# Reading a Nanobody Interface on an HPr Family Protein

A glutamate is the landmark of this site, an acidic side chain among many small residues. It belongs to the target, an HPr family phosphocarrier protein from Nocardioides. Everything here, structures and outcomes alike, is computed; nothing has been measured.

Target sequence: MTPKRSALGEPEPEPDEPGPSDQGGSASPTHASVTLTLINPTGLHARPAAQLATALGQLDAEVVVAANGRTADGASSLELLTLGTEQGSEITVSASGPDAQRAVDTARTLVEDGFGELEQDQPAT

Starting binder, a nanobody: QVQLQESGGGLVQPGGSLRLSCAASGDTSGIFTVGWYRQAPGHQRELVAVKGSSSWIRYTESVKGRFTISRDNARKMVYLQMNSLKPEDTAVYYCNALAVVLGGPTARVYDYWGQGTQVTVSS

Here is the predicted structure of the unmutated complex.
Amino acid sequence: MTPKRSALGEPEPEPDEPGPSDQGGSASPTHASVTLTLINPTGLHARPAAQLATALGQLDAEVVVAANGRTADGASSLELLTLGTEQGSEITVSASGPDAQRAVDTARTLVEDGFGELEQDQPAT
Amino acid sequence: QVQLQESGGGLVQPGGSLRLSCAASGDTSGIFTVGWYRQAPGHQRELVAVKGSSSWIRYTESVKGRFTISRDNARKMVYLQMNSLKPEDTAVYYCNALAVVLGGPTARVYDYWGQGTQVTVSS
């Protein structure tokens, strides 16, 4: 069960259901979260940041990316650049809304693909 | 931690208006989504309105054009303006916030709820 809190700081009770994949707007907002490690050489520099922001901005979800003690609007390439990530940095992608799971899956796919920077990068050996 | 407290509910006649308020306290810096949900007796809690930190806003179909969510970050307030109220709007209304909490090795998402405020629309 994902912890939820009331105005008194106590966890909000849920009827036996775990939290983050909740759909249809029943007991809690639809949300999803994933932590990913950037494997591409440039991290979230200009082109990867633009790719991510464009893909996430097309979805019906509010998306936040956290890294290095900072947060950025996942649909803003300028804000994503402020995270200061590089190869090996961890990012947490958190999303709310009807497309929350699709947002997380989209981010995972782009990160795992290295934003297209890895396909031709194998050493000749 | 975030604490949420709703106010502004009450009894109103059909066609009337109410404005719900939600005061957020504690560490509100990580809040990225705020919203209002409602629960009528015998029903599951349902979405009414949700707003992100940007321009992303969504309403359930039955309230579009009648309800408006807004957010005042400086005052740490969330509002729901409810116009043209109908008997089917009768419910307990809950304020909600999603927050990303930093400071550990991995950011965490928490889902915060208020205690609810009753809205009754009756002639």

Numbering runs sequentially along each chain as shown. The glutamate is Glu62. In the starting design, binder Ser53 hydrogen-bonds to it through both backbone and side chain, and binder Trp56 lies against it. Each round alters the working design, meaning the best so far, and only a change predicted to improve on it is carried forward.

## Round 1: Phe32, Thr106 and Tyr110

What happens if Phe32Thr in CDR1 joins Thr106Leu and Tyr110His in CDR3? The trio is predicted to weaken binding greatly. Phe32 had rested on target Val64, Ser94 and Ala95, and Thr106 on Thr35, while Tyr110 had no steady contact. The new side chains cannot be placed with confidence. Threonine is smaller and more polar than phenylalanine, which probably suits this patch less well.

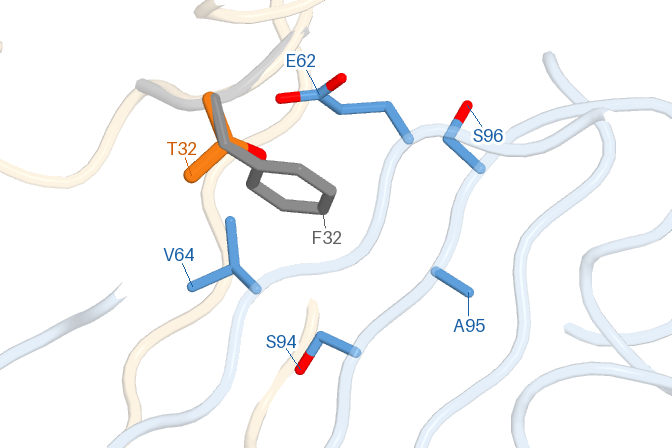
Close-up of Phe32Thr laid onto the earlier design's pose, with the old side chain gray, the new one orange and target residues including Val64, Ser94 and Ala95 blue. Only one of the repeated predictions is pictured each time, with dashes for its possible hydrogen bonds; a bond that most other predictions lack is treated as absent in the text.

## Round 2: Phe32 and Pro105

Does a greasy replacement do better, as Phe32Ile, alongside Pro105Phe in CDR3? The pair is less likely to bind, by the model. Phe32 had covered Val64, Ser94 and Ala95; Pro105 had only grazed Glu90. No reliable new contacts are available. Isoleucine keeps the nonpolar character but loses the flat ring, a possible reason for the drop.

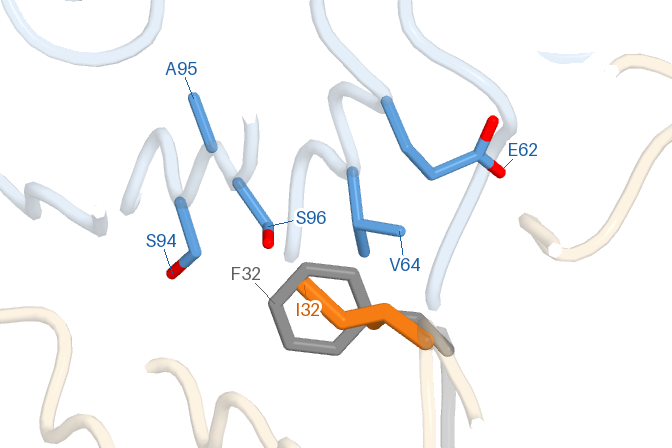
Close-up of Phe32Ile laid onto the earlier design's pose, with target Glu62, Val64, Ser94, Ala95 and Ser96.

## Round 3: Trp56, Arg58 and Asp111

Can CDR2 take Trp56His and Arg58Val while CDR3 takes Asp111Tyr? Together they are predicted to weaken binding. Trp56 had hydrogen-bonded to Asp60 and covered Asp60, Ala61, Glu62 and Gly97. Arg58 had slight contact with Asp60, and Asp111 had a salt bridge with Lys4 and contact with Pro29. The replacements' positions are uncertain. Histidine's smaller ring probably covers less of the surface.

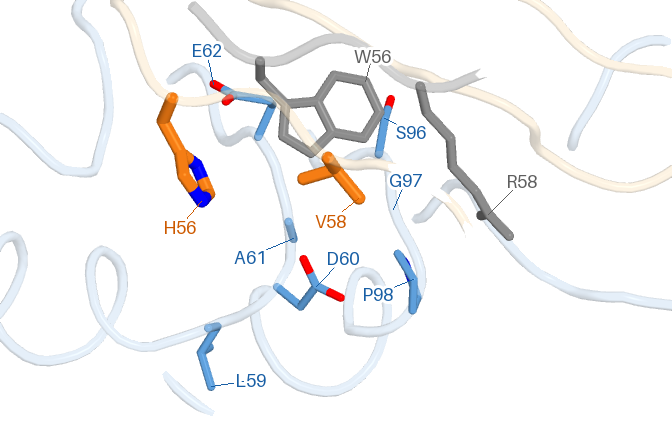
Close-up of Trp56His and Arg58Val, with target Asp60, Ala61, Glu62 and Gly97 among the residues drawn.

## Round 4: Gly52, Ser53 and Thr106

What do Gly52Leu and Ser53Asn in CDR2 do when combined with Thr106Gly in CDR3? A large loss of binding is predicted. Ser53 had met Glu62 with two hydrogen bonds, Gly52 had brushed the same glutamate, and Thr106 had touched Thr35. The model is unsure where the new residues settle. The added bulk at 52 and 53 may crowd Glu62.

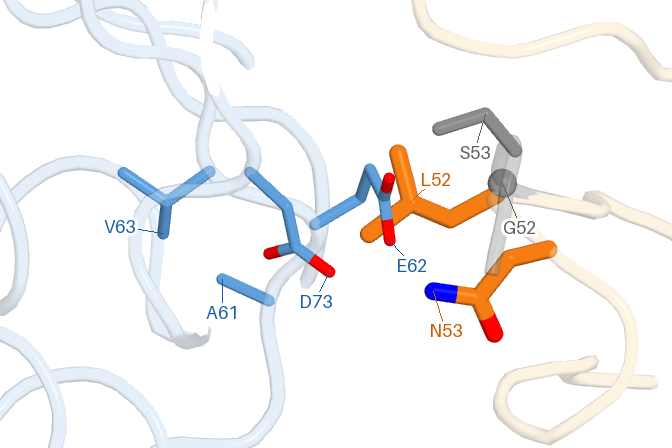
Close-up of Gly52Leu and Ser53Asn laid onto the earlier design's pose, with target Ala61, Glu62, Val63 and Asp73.

## Round 5: Ser54 and Asp111

How does the interface respond to Ser54Thr in CDR2 and Asp111Lys in CDR3? By the model, this version is far less likely to bind. Ser54 had made only slight contact with Glu62 and Asp73, whereas Asp111 had paired with Lys4 and rested on Pro29. The new contacts are unclear. Lysine would replace attraction to Lys4 with repulsion, a plausible contributor.

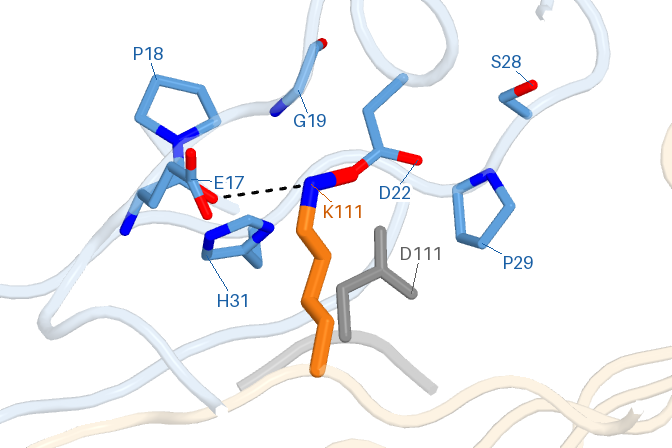
Close-up of Asp111Lys, with target Pro29 and His31 among the residues drawn.

## Round 6: Thr33

Would a larger side chain, Thr33His, be tolerated in CDR1? This lone substitution is predicted to weaken binding greatly. Thr33 had sat against Ser96, and the model finds no trustworthy arrangement for histidine. The likely problem is size, since histidine is much bulkier than threonine.

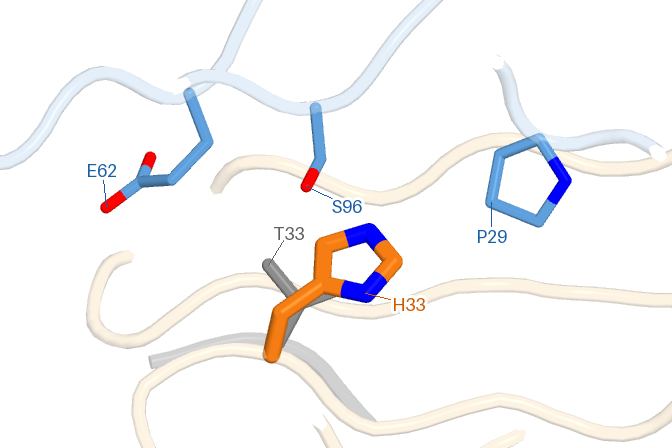
Close-up of Thr33His, with target Pro29, Glu62 and Ser96.

## Round 7: Thr33, Ser53 and Trp56

What if three contact residues change at once, as Thr33Val in CDR1 with Ser53Ala and Trp56Phe in CDR2? The prediction is a much weaker binder. Thr33 had touched Ser96, Ser53 had bonded to Glu62, and Trp56 had bonded to Asp60 while covering its neighbors. The new pose is not dependable. Alanine and phenylalanine lack the side-chain hydrogen-bonding groups they replace, which may matter here.

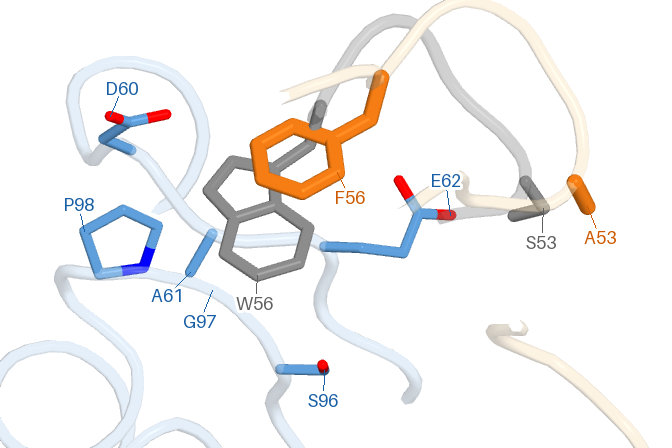
Close-up of Trp56Phe and Ser53Ala, with target Asp60, Ala61, Glu62, Ser96, Gly97 and Pro98.

## Round 8: Phe32 and Thr33

Are gentler CDR1 changes, Phe32Tyr and Thr33Ser, acceptable? Even this pair is predicted to weaken binding. Phe32 had covered Val64, Ser94 and Ala95, and Thr33 had met Ser96. Neither new side chain has a confident position. Tyrosine's hydroxyl may be unwelcome where phenylalanine was wholly nonpolar, though the two changes cannot be separated.

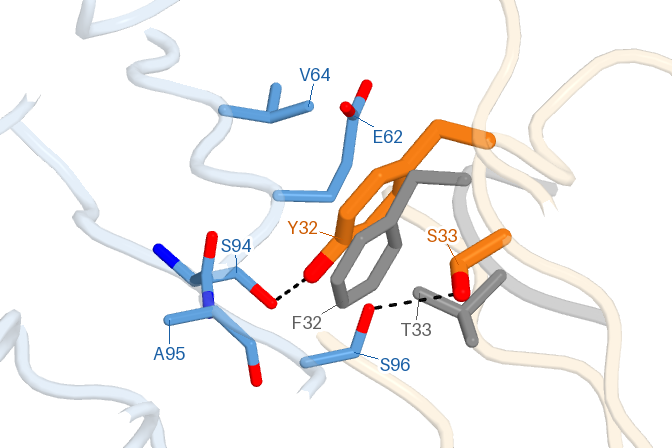
Close-up of Phe32Tyr and Thr33Ser, with target Glu62, Val64, Ser94, Ala95 and Ser96.

## Round 9: Val101 and Arg108

Can CDR3 residues without steady target contacts matter, as in Val101Arg and Arg108Glu? This pair is predicted to strengthen binding, and both substitutions enter the working design. Neither position gains a steady contact, and Asp111 loses its contact with Pro29. The contacts therefore do not explain the improvement.

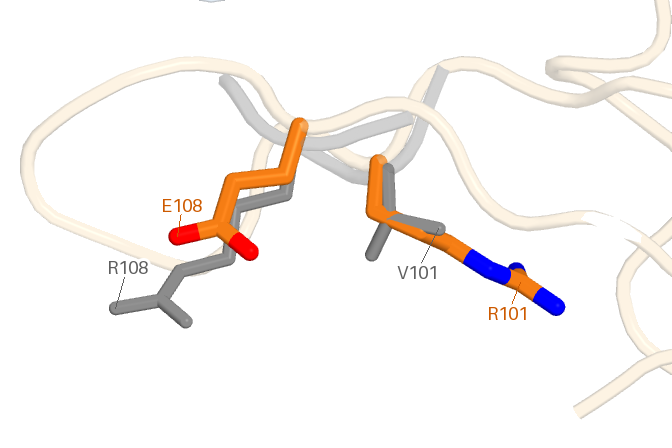
Close-up of Arg108Glu and Val101Arg, with no target residue close enough to be drawn.

## Round 10: Thr33 and Trp56

What follows from Thr33Arg in CDR1 and Trp56Tyr in CDR2? The model expects far weaker binding. Thr33 had lightly touched Glu62 and Ser96, while Trp56 had held its hydrogen bond to Asp60 and its broad contact around Glu62. The new contacts cannot be trusted. Arginine may simply be too large for position 33, and tyrosine is smaller than the tryptophan it replaces.

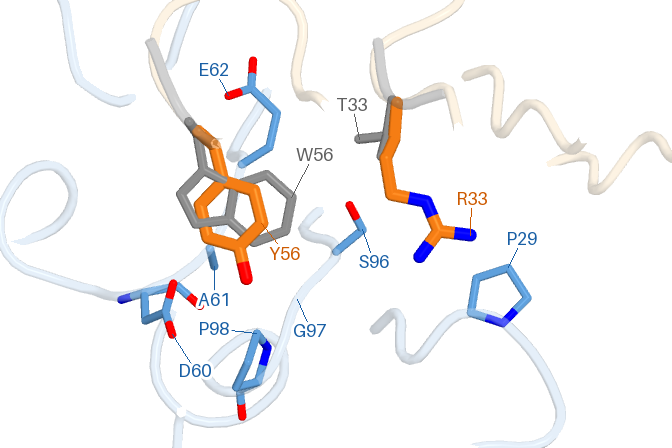
Close-up of Trp56Tyr and Thr33Arg laid onto the earlier design's pose, with target Asp60, Glu62, Ser96 and Gly97 among the residues drawn.

## Round 11: Leu98, Ala107 and Val109

Is there room in CDR3 for Leu98Trp, Ala107His and Val109Thr? The combination is predicted to weaken binding greatly. Leu98 had rested on Pro29 and His31, Ala107 on Thr92, and Val109 on His31. No firm pose emerges for the replacements. Two of them are much bulkier, so crowding is a reasonable suspicion.

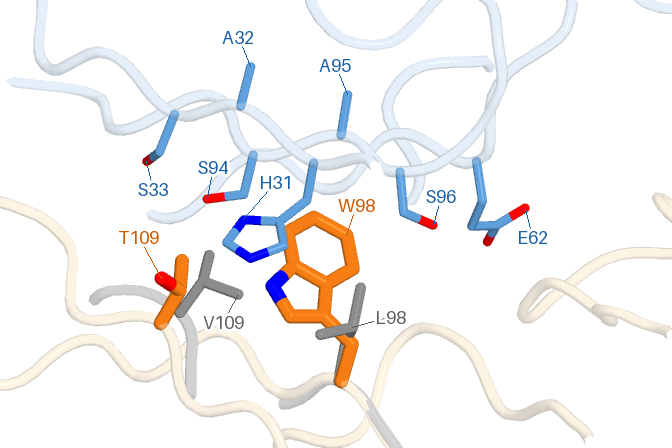
Close-up of Leu98Trp and Val109Thr laid onto the earlier design's pose, with target His31, Ser33, Glu62 and Ser96 among the residues drawn.

## Round 12: Asp111

What does removing the charge with Asp111Ser do in CDR3? It makes the design more likely to bind, by the model, and serine joins the working design. Both the old aspartate and the new serine make only slight contact with Pro29, so the contacts leave the gain unexplained.

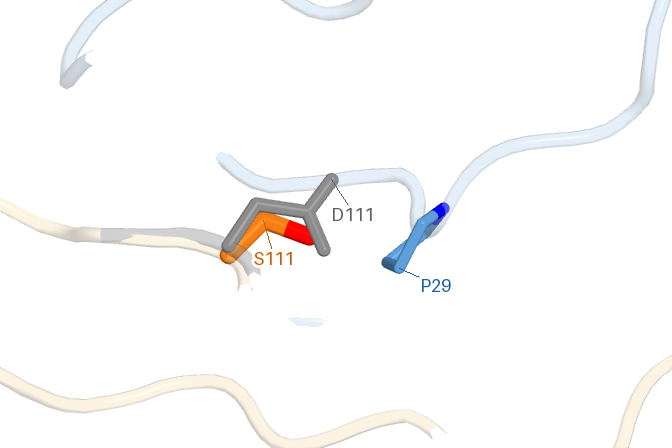
Close-up of Asp111Ser, the old binder laid onto the new pose, with target Pro29.

## Round 13: Leu98

Does trimming a CDR3 side chain, Leu98Val, change anything? Predicted binding stays about the same, so leucine remains. The pose shifts: contact with Pro29 and His31 becomes contact with His31 and Ser96. Phe32 and Thr33 gain contact with Glu62, but Arg45 loses its side-chain hydrogen bond to the backbone of Ala27, and Ser53 loses its backbone bond to Glu62. These gains and losses may roughly cancel.

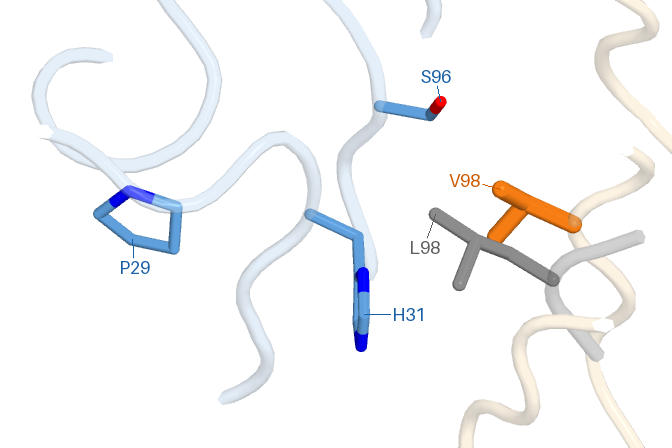
Close-up of Leu98Val, with target Pro29, His31 and Ser96.

## Round 14: Thr33, Leu98 and Ser111

How do Thr33Val in CDR1 and Leu98Gly and Ser111Asp in CDR3 behave together? The trio is predicted to strengthen binding and is carried forward. Val33 keeps contact with Ser96 but loses threonine's hydrogen bond, and Gly98 gives up leucine's contacts. Asp111 now touches Pro29 and His31 and hydrogen-bonds to His31. The pose shifts, bringing Phe32 onto Glu62 and Ala107 onto Ser33 and Val34, while Asn96, Leu102 and Thr106 each lose a contact. The new polar link to His31 may help, but no single substitution can claim the gain.

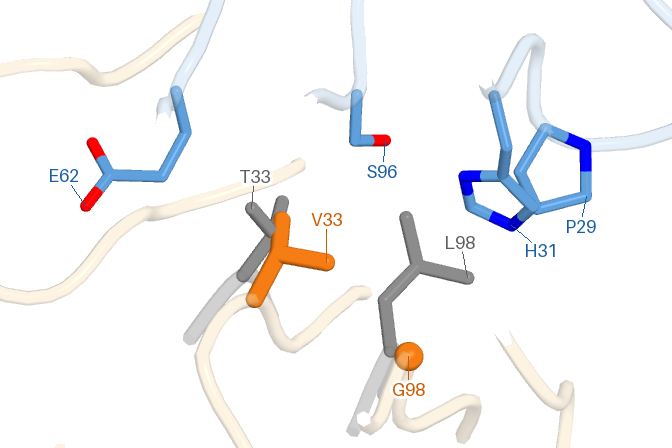
Close-up of Thr33Val and Leu98Gly, with target Pro29, His31, Glu62 and Ser96.

## Round 15: Ser53, Arg58 and Ala107

What if Ser53Arg and Arg58Asp alter CDR2 while Ala107Ser alters CDR3? Weaker binding is predicted. Arg53 keeps the backbone bond to Glu62, but its side chain bonds to Thr71 instead. Ser107 retains contact with Ser33 and Val34. Arg58 had formed a salt bridge with Asp60; Asp58 puts like charges close together, a likely part of the loss.

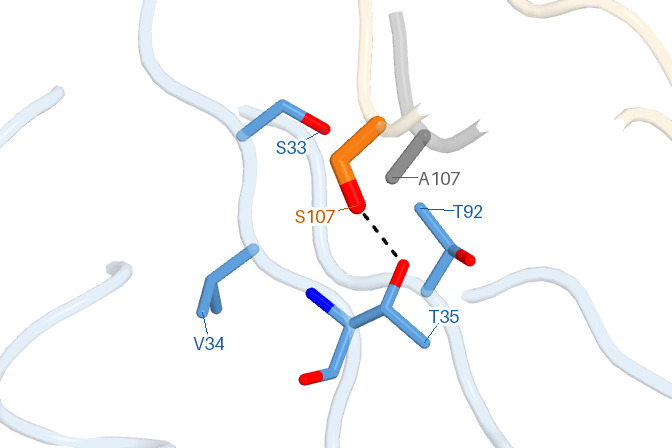
Close-up of Ala107Ser, the old binder laid onto the new pose, with target Ser33, Val34, Thr35 and Thr92.

## Round 16: Phe32

Tested alone in the working design, does Phe32Tyr fare well? It is predicted to weaken binding greatly. Yet Tyr32 keeps contact with Glu62, Val64, Ser94, Ala95 and Ser96, and adds hydrogen bonds to His31 and the backbone of Ala95. The pose shifts, but the listed contacts do not account for so large a loss.

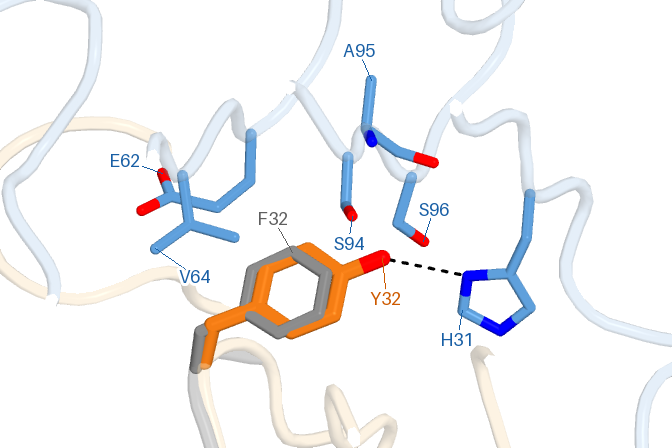
Close-up of Phe32Tyr, the old binder laid onto the new pose, with target His31, Glu62, Val64, Ser94, Ala95 and Ser96.

## Round 17: Gly52, Arg58 and Glu108

Can the design absorb Gly52Arg and Arg58Thr in CDR2 plus Glu108Pro in CDR3? The model predicts much weaker binding. Gly52 had skimmed Glu62, Arg58 had paired with Asp60, and Glu108 had slight contact with Ser33. The altered residues have no settled positions. Threonine cannot replace arginine's charge, which may cost the salt bridge.

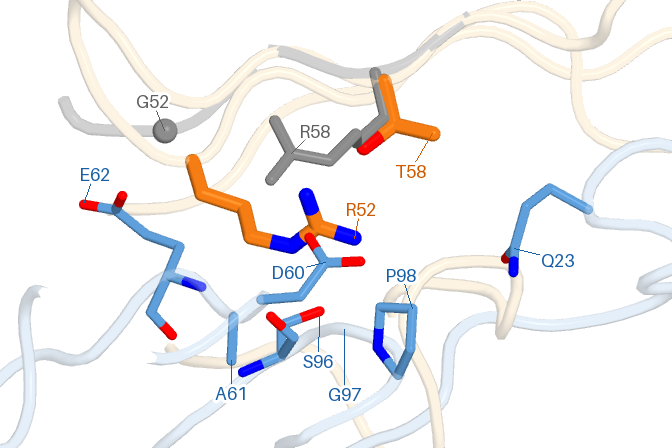
Close-up of Gly52Arg and Arg58Thr laid onto the earlier design's pose, with target Asp60, Ala61, Glu62 and Gly97 among the residues drawn.

## Round 18: Gly52, Asn96 and Leu102

What becomes of the interface with Gly52His in CDR2 and Asn96Tyr and Leu102Arg in CDR3? This version is far less likely to bind, by the model. Gly52 had lightly touched Glu62, Asn96 had done the same with Pro29, and Leu102 had rested on Thr71. The new contacts remain unresolved. All three side chains grow, so crowding may contribute.

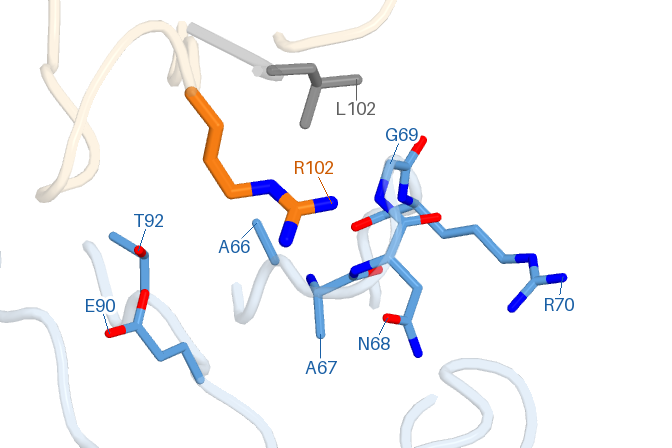
Close-up of Leu102Arg laid onto the earlier design's pose, with target Gly69, Arg70 and Thr92 among the residues drawn.

## What this target wants from a binder

The overall best is the working design from Round 14, predicted to bind far more strongly than the start. It differs by Thr33Val, Leu98Gly, Val101Arg and Arg108Glu, with Asp111 restored.

Best design: QVQLQESGGGLVQPGGSLRLSCAASGDTSGIFVVGWYRQAPGHQRELVAVKGSSSWIRYTESVKGRFTISRDNARKMVYLQMNSLKPEDTAVYYCNAGAVRLGGPTAEVYDYWGQGTQVTVSS

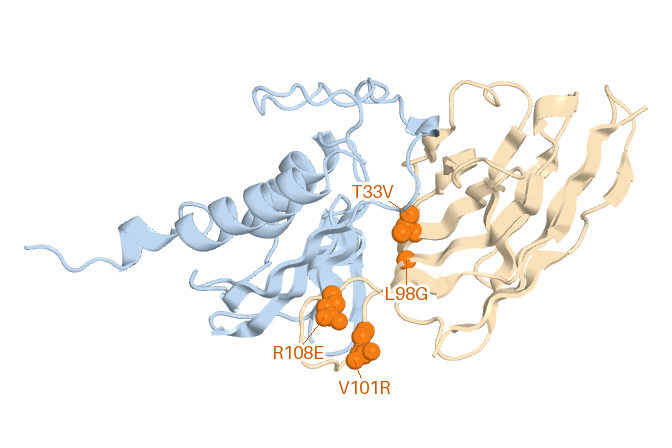
The whole complex, with the target pale blue, the binder pale orange and the side chains that differ from the start shown as orange spheres.

The predictions favor phenylalanine at binder position 32, against Val64, Ser94 and Ala95: threonine, isoleucine and tyrosine all accompany losses, and tyrosine loses even alone. Position 33, beside Ser96, seems to want something small. Histidine fails alone, while valine appears in both a failed trio and the best design.

Around Glu62 and Asp60, the safest reading is to keep Ser53 for its hydrogen bonds, Trp56 for its broad contact and Arg58 for its charge. Every replacement there accompanies a predicted loss, though always in combination. Enlarging Gly52 carries the same warning and the same doubt.

In CDR3, position 98 needs no large side chain: valine is neutral and glycine belongs to the best design, whereas tryptophan appears in a losing trio. Position 111 depends on its surroundings. Serine helps alone, aspartate returns in a better trio with a bond to His31, and lysine and tyrosine appear only in losses. Arg101 and Glu108 come with a gain that contacts cannot explain, so they are worth keeping but not worth turning into a rule.